Q: A tryptophan sits on a helix in the site this nanobody is meant to cover. What are the two proteins?

A: The target, which carries that tryptophan, is a SWIM-type domain-containing protein from Thermoprotei. Every structure and outcome here is computed, with nothing measured.

Q: Then I number each chain sequentially, without antibody numbering.

Target: MPRSALTHAMSEARHNREAMNRIISKAAWLILDGRVIRISDIMYYVMGRKNRHIVRVDGGKLVCTCEGFKERGICSHVVAVSTVMWLSSGYEYLDEWVRARVERELKLLGRQPIR

Starting binder: QVQLVESGGGMVQPGGSLRLSCAASGFNDDPHMESWVRRAPGKGPEWVSTIVVDDGSTYYADSVKGRFTISRDNAKNTLYLQMNSLKPEDTALYYCARVTIDVVTLPISHYWGQGTQVTVSS

In silico complex, binder last:
């Protein structure tokens, strides 16, 4: 095996692992900080630190409006939403800390709470 | 064949402590996070705490910060939740959950154990 091809393959694997760890860490924060809001069976609103993103079901897969998803086909928003959907299968996903977060966000924007 | 098995639940008085364990077997070491999720009677699931295994980052719900500590023994492939200053509101069935991303194909996989009961009452 050529030395340059092996070195490139090893570097790519390390970058993928590092990228996936960053995605997983951000997804964990999104979930635990109540930033994943179910709008419907096929649409979720995800509140990043500065930006908001829509994650929706399209052809049986989750897609996100963010640039990371467009570039990689995966992002922290999709990981967070898929995880929330998986745990909420067959049950309504509205717990107190998620509701409280949405209400705080709406008050900061001067809007009525979402029910 | 992959498996997650929770243990360590039981009955305890308010203010007491418990340590939950979740033994994992059959998994590869792809990037993953492991979580504790709880379901109180008549309520939906609530995320309690998460650890990202490769870098050790930890996250907690506001309701348990300062009282619960998530940790992992990598040699035993076992996740723990140390629960102190327990309140009646902590009564629930506690599950460990694992979320994995394949570094090559990028599919997301989710795994869930059968749970261990924690009951906090006088």
């Amino acid at each position: 095996m050529p030395r340059s091809a092996l070195t490139h393959a090893m570097s790519e694997a390390r970058h993928n692992r590092e990228a996936m760890n960053r995605i997983i860490s951000k997804a964990a924060w999104l979930i635990l900080d109540g930033r994943v809001i179910r709008i419907s069976d096929i649409m979720y609103y995800v509140m990043g630190r500065k930006n908001r993103h829509i994650v929706r079901v399209d052809g049986g897969k989750l897609v996100c409006t963010c640039e990371g998803f467009k570039e990689r086909g995966i992002c922290s928003h999709v990981v967070a939403v898929s995880t929330v959907m998986w745990l909420s299968s067959g049950y309504e996903y509205l717990d107190e800390w998620v509701r409280a977060r949405v209400e705080r966000e709406l008050k900061l924007l001067g809007r009525q709470p979402i029910r | 064949q992959v498996q997650l098995v929770e243990s360590g639940g039981g009955m305890v008085q308010p203010g007491g402590s418990l340590r939950l364990s979740c033994a994992a077997s059959g998994f590869n070491d792809d990037p993953h996070m492991e979580s504790w999720v709880r379901r109180a009677p008549g309520k939906g699931p609530e995320w309690v705490s998460t650890i990202v295994v490769d870098d050790g980052s930890t996250y907690y719900a506001d309701s348990v910060k300062g009282r619960f500590t998530i940790s992992r023994d990598n040699a035993k492939n076992t996740l723990y939740l140390q629960m102190n200053s327990l309140k009646p509101e902590d009564t629930a069935l506690y599950y460990c959950a694992r979320v994995t991303i394949d570094v090559v194909t990028l599919p997301i996989s989710h795994y869930w154990g059968q749970g261990t009961q924690v009951t906090v009452s006088s």

If the binder acquires p.Asp54Lys and p.Val99Ile, which way does binding move?

A: Probably nowhere; the prediction stays flat. In CDR2, Lys54 still touches target Asn21 but loses aspartate's hydrogen bond to it and the salt bridge to Arg17. In CDR3, Ile99 rests against target Thr83, which valine only grazes. The effects may cancel, and the start remains the working design.

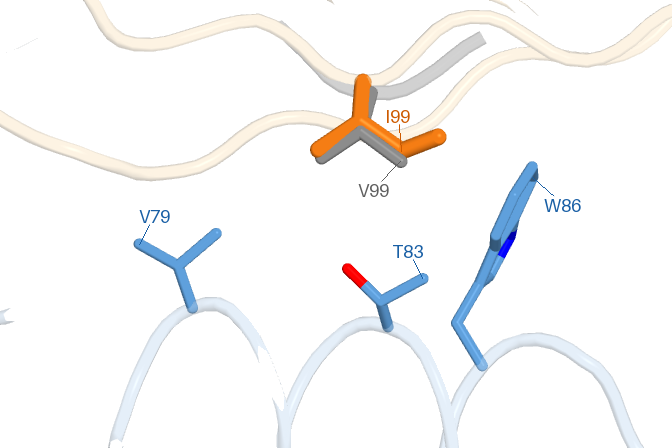
Position 99 with p.Val99Ile near target Val79, Thr83 and Trp86, with the old side chain gray, the new orange and the target blue. Here and below, any dashes link polar atoms that lie close in one sampled model; some don't hold up in repeat predictions, and the text doesn't count them.

Q: Do p.Asp54Asn and p.Ile108Lys do anything to binding?

A: Yes, they greatly weaken predicted binding. This candidate cannot be placed reliably, so its contacts are unknown. Ile108 in CDR3 normally lies against target Ile74 and Val79, a greasy patch that plausibly resists a charge.

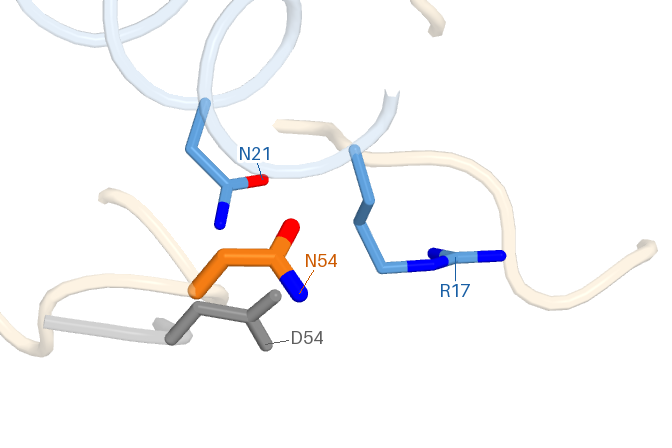
The p.Asp54Asn substitution beside target Arg17 and Asn21.

Q: How do p.Ala97Met, p.His110Ile and p.Tyr111Trp alter the interaction?

A: The modelled interaction is diminished, and the binder's placement becomes uncertain. All three original CDR3 residues lie by target Trp86, and His110 also hydrogen-bonds to target Thr83. Isoleucine's side chain cannot make that bond, and the two larger residues may crowd the tryptophan.

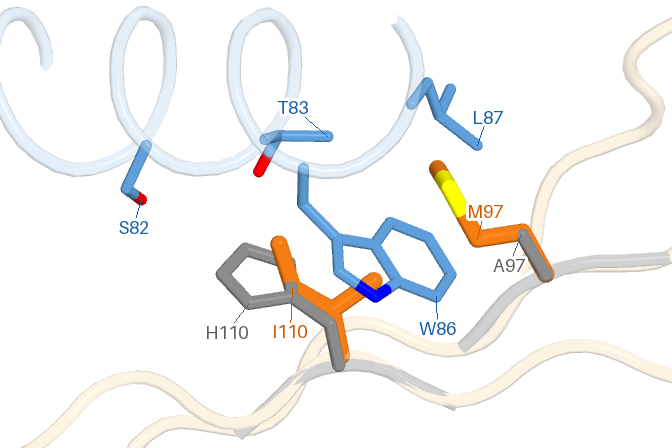
Substitutions p.His110Ile and p.Ala97Met, laid onto the earlier pose, near target Thr83 and Trp86.

Q: Could p.Met33Phe, p.Val53Gln and p.Asp54Ser boost binding?

A: Yes, a boost is predicted, and this becomes the working design. Phe33 in CDR1 keeps methionine's contacts with target Ile24 and Ala28, perhaps filling that nonpolar surface better. Gln53 newly grazes target Asn21. Ser54 gives up aspartate's polar bonds, while binder Asp30 takes up a salt bridge with target Arg17. No single substitution can claim the gain.

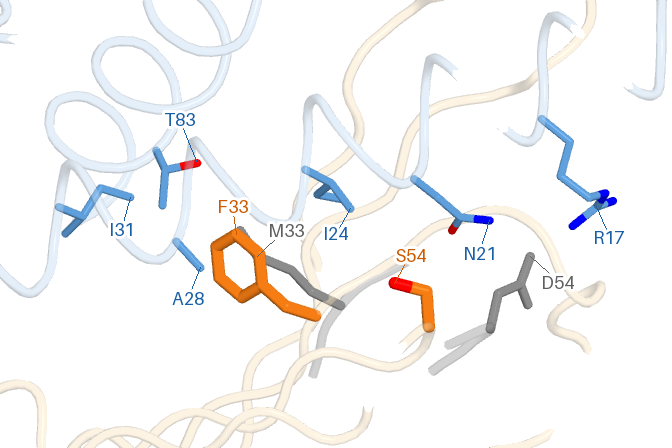
Substitutions p.Met33Phe and p.Asp54Ser with target Arg17, Asn21, Ile24 and Ala28.

Q: If the working design takes p.Val99Tyr and p.Ile108Trp, where does binding go?

A: Sharply downward in the prediction, with no dependable pose. Ile108 fits against target Ile74, Val78 and Val79, and Val99 skims the surface nearby. Two large rings may simply not fit there.

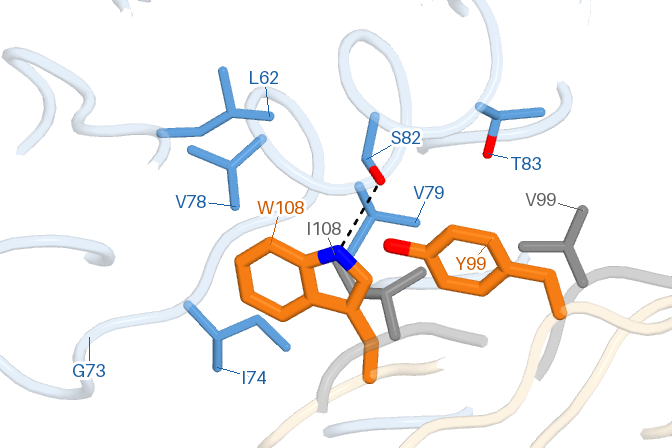
Substitutions p.Ile108Trp and p.Val99Tyr near target Ile74, Val78, Val79 and Thr83.

Q: Do p.Ser54Phe and p.Val99Phe have any effect?

A: Yes, computed binding is far weaker. Phe54 still meets target Asn21, and Phe99 reaches target Thr83, Trp86 and Leu87. However, binder Ala97 loses target Trp86, and binder Ile108 loses target Ile74 and Val78. The added bulk seems to displace its neighbours.

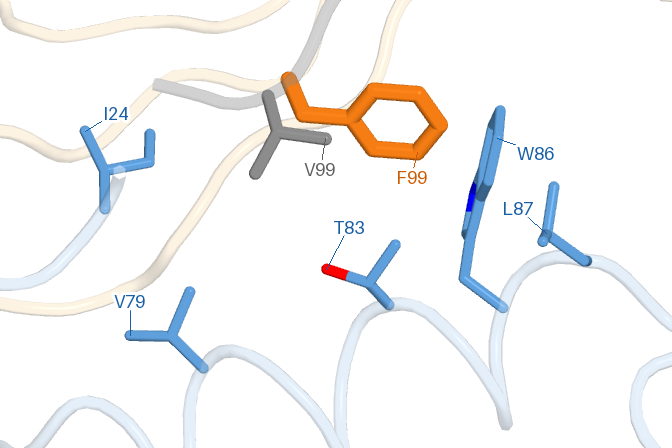
The p.Val99Phe substitution near target Thr83, Trp86 and Leu87.

Q: What do p.Leu106Tyr and p.His110Phe do to the interaction?

A: They are predicted to diminish it. Tyr106 in CDR3 merely keeps leucine's contacts with target Met20 and Ile74. Phe110 covers the same residues as histidine but lacks the hydrogen bond to target Thr83, a likely cost.

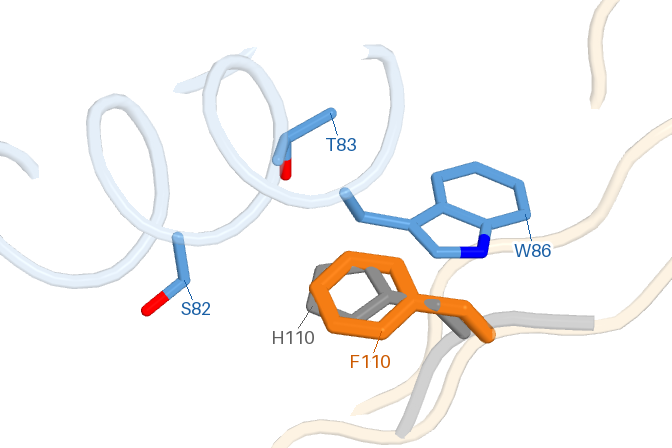
The p.His110Phe substitution against target Ser82, Thr83 and Trp86.

Q: Could p.His32Tyr and p.Leu106Phe strengthen binding?

A: Yes, stronger binding is expected, and both join the working design. Phe106 retains target Met20 and Ile74 and adds Asn16 and Arg72, whereas Tyr32 in CDR1, like histidine, only brushes target Ile24. That suggests the broader ring at 106 helps, though it is not tested alone. Elsewhere, binder Val37 and Tyr59 gain packing, while the Asp30 salt bridge disappears.

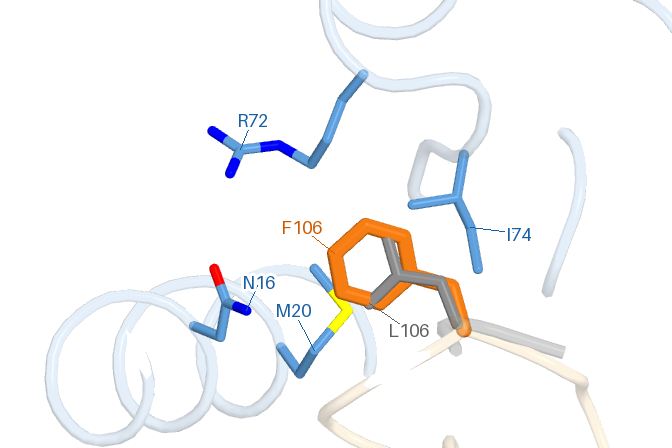
The p.Leu106Phe substitution among target Asn16, Met20, Arg72 and Ile74.

Q: With p.Phe33Leu and p.Ser54Thr, which way would binding move?

A: Far downward, by prediction. Leu33 keeps target Ile24 and Ala28 but misses Ile31, which phenylalanine now reaches. The binder's framework residues Val37 and Trp47 also lose contacts. A new hydrogen bond from Thr54 to target Ser25 apparently cannot make up for the looser packing.

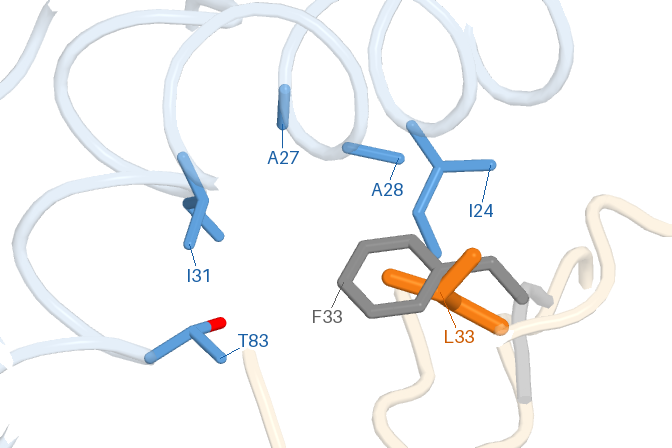
The p.Phe33Leu substitution by target Ile24, Ala28 and Ile31.

Q: Do p.Val52Leu and p.Phe106Met change binding at all?

A: Yes, modelled binding falls steeply. Met106 loses target Asn16 and Arg72, and Leu52 in CDR2 leaves target Ser25. Binder Trp47 also trades target Ile31, Thr83 and Leu87 for Trp97, suggesting that the interface shifts.

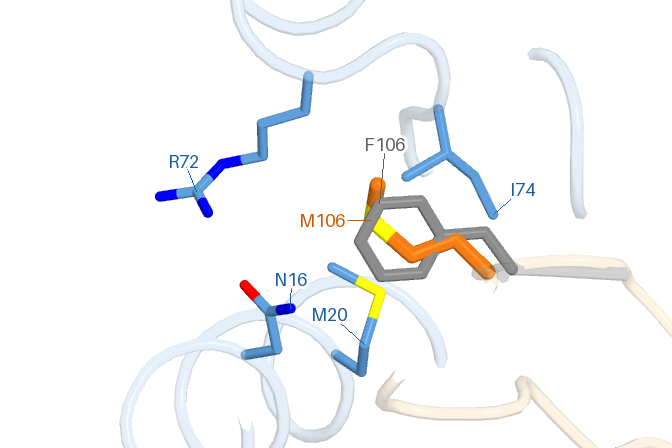
The p.Phe106Met substitution among target Asn16, Met20, Arg72 and Ile74.

Q: How do p.Ser54Ala and p.Phe106Tyr affect the interaction?

A: The predicted interaction is diminished. Both positions keep their partners, and Tyr106 even adds a hydrogen bond to target Asn16, so local contacts do not explain it. Losses elsewhere may matter: binder Val37 leaves target Leu87, and binder Tyr59 leaves target Ala28.

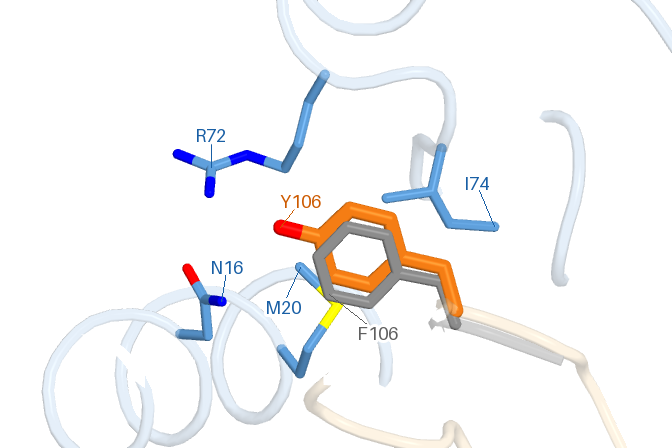
The p.Phe106Tyr substitution with target Asn16, Met20, Arg72 and Ile74.

Q: Could p.Ser54Arg and p.Tyr59Trp boost binding?

A: No, they are expected to reduce it. Arg54 brings a positive charge close to target Arg22, which probably repels it. Trp59 in CDR2 holds target Trp29 and Leu32 but, despite its size, loses Ala28.

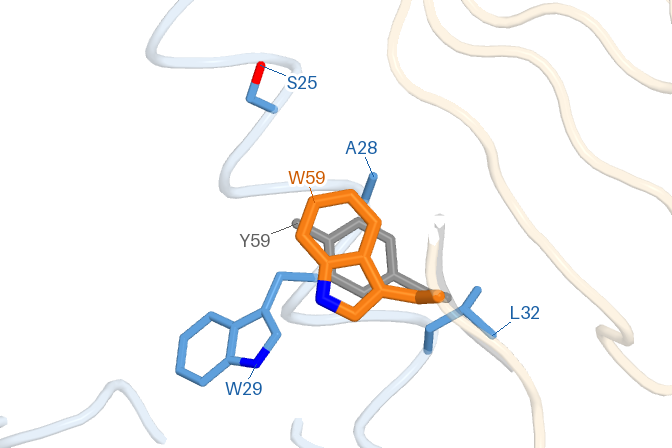
The p.Tyr59Trp substitution near target Ala28, Trp29 and Leu32.

Q: Suppose the working design acquires p.Thr50Ser, p.Asp55Pro and p.Val103Thr. Where does binding go?

A: Steeply downward, as computed. Val103 in CDR3 lies against target Arg17 and Met20 and makes a backbone hydrogen bond to Asn16; the similarly sized but polar threonine keeps none of this. In CDR2, Ser50 loosens from target Leu32, and Pro55 loses a faint touch on target Ser25. Any of these could contribute.

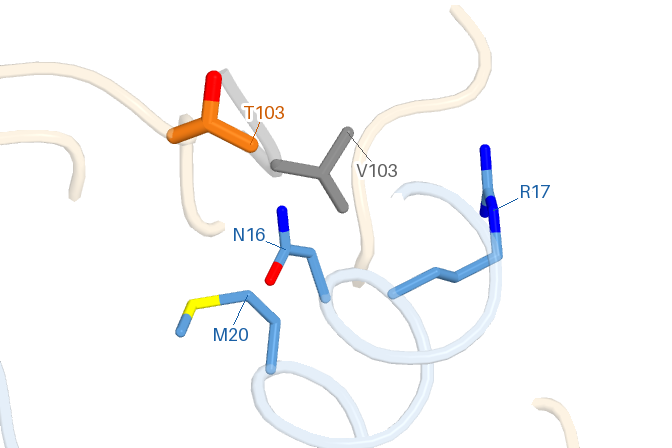
The p.Val103Thr substitution beside target Asn16, Arg17 and Met20.

Q: Do p.Ser54Gly and p.Tyr59Asn make a difference?

A: Yes, predicted binding is much weaker. Gly54 has no side chain to meet target Asn21, and Asn59 retains target Leu32 but loses Ala28 and Trp29. Shrinking both probably leaves too little of CDR2 against the helix.

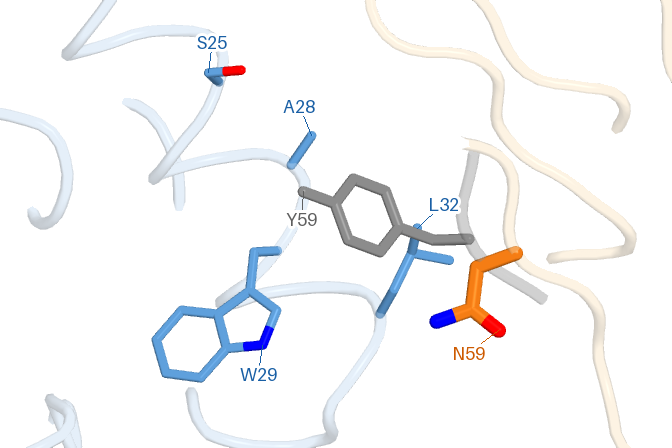
The p.Tyr59Asn substitution near target Ala28, Trp29 and Leu32.

Q: How do p.Tyr32His, p.Ser54Asp and p.Phe106Tyr alter the interaction?

A: It is diminished in the model. His32 still just brushes target Ile24, and Asp54 touches target Asn21 without recovering its original salt bridge. In this candidate, Tyr106 loses target Asn16 and Arg72, so the added hydroxyl may suit the spot poorly.

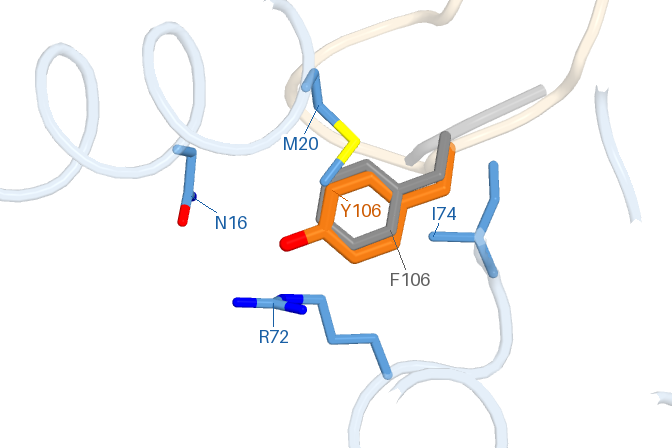
The p.Phe106Tyr substitution beside target Asn16, Met20, Arg72 and Ile74.

Q: Could p.Ile101Pro, p.Val103Phe and p.Phe106Ile improve binding?

A: No, a large reduction is predicted, and no trustworthy arrangement emerges. All three original residues touch target Met20. Proline may distort CDR3 while the other two change its fit, but that is inference.

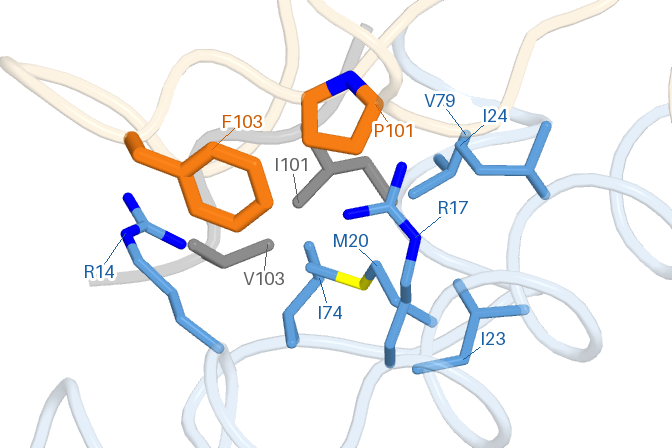
Substitutions p.Ile101Pro and p.Val103Phe near target Arg17, Met20 and Ile24.

Q: If p.Ile101Val and p.Pro107Glu come in, which way does binding move?

A: Upward, the prediction says, and both are kept. Val101 stays on target Met20 and Ile24 but loses Val79, and neither residue at binder position 107 steadily touches the target. The contacts do not explain the gain; CDR3 may settle more easily.

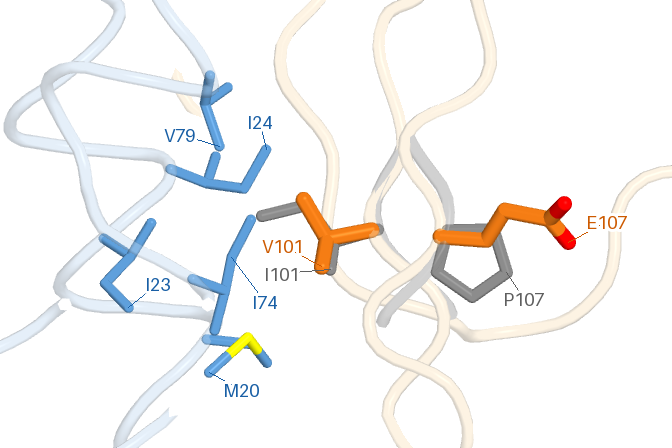
Substitutions p.Ile101Val and p.Pro107Glu with target Met20, Ile24 and Val79.

Q: Which design is best overall?

A: The one carrying p.His32Tyr, p.Met33Phe, p.Val53Gln, p.Asp54Ser, p.Ile101Val, p.Leu106Phe and p.Pro107Glu. It is predicted to bind far better than the start, with a confidently modelled interface.

Its sequence: QVQLVESGGGMVQPGGSLRLSCAASGFNDDPYFESWVRRAPGKGPEWVSTIVQSDGSTYYADSVKGRFTISRDNAKNTLYLQMNSLKPEDTALYYCARVTVDVVTFEISHYWGQGTQVTVSS

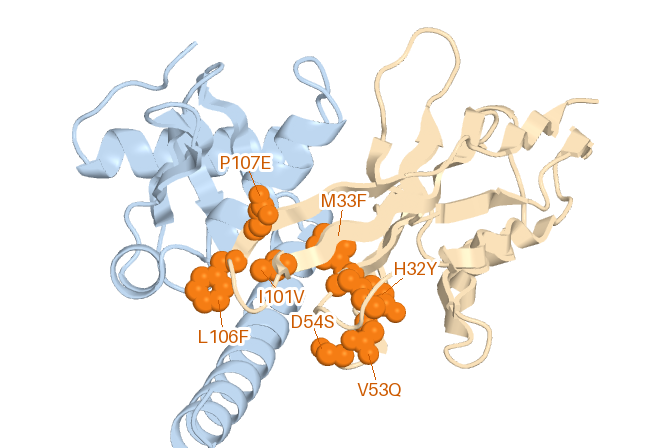
The final complex, with the target pale blue, the binder pale orange and side chains that differ from the start as orange spheres.

Q: What does this target want from a binder?

A: The predictions favor closely fitted nonpolar side chains along its helices. That means Phe33 on target Ile24 and Ala28, Tyr59 on target Trp29 and Leu32, and Phe106 spanning target Asn16, Met20, Arg72 and Ile74. Compact valines at 101 and 103 meet target Met20, and Ile108 covers target Ile74, Val78 and Val79. Framework Val37, Trp47 and Trp112 gather around target Leu87, with Trp112 also on target Trp86.

For polar positions, they favor His110, with its hydrogen bond to target Thr83, and accept a small serine at 54 without a salt bridge. They disfavor candidates with rings at 99, charge or great bulk at 108, arginine at 54, smaller residues at 33 or 59, or replacements for Phe106. Because the substitutions come in groups, each of these preferences remains an inference.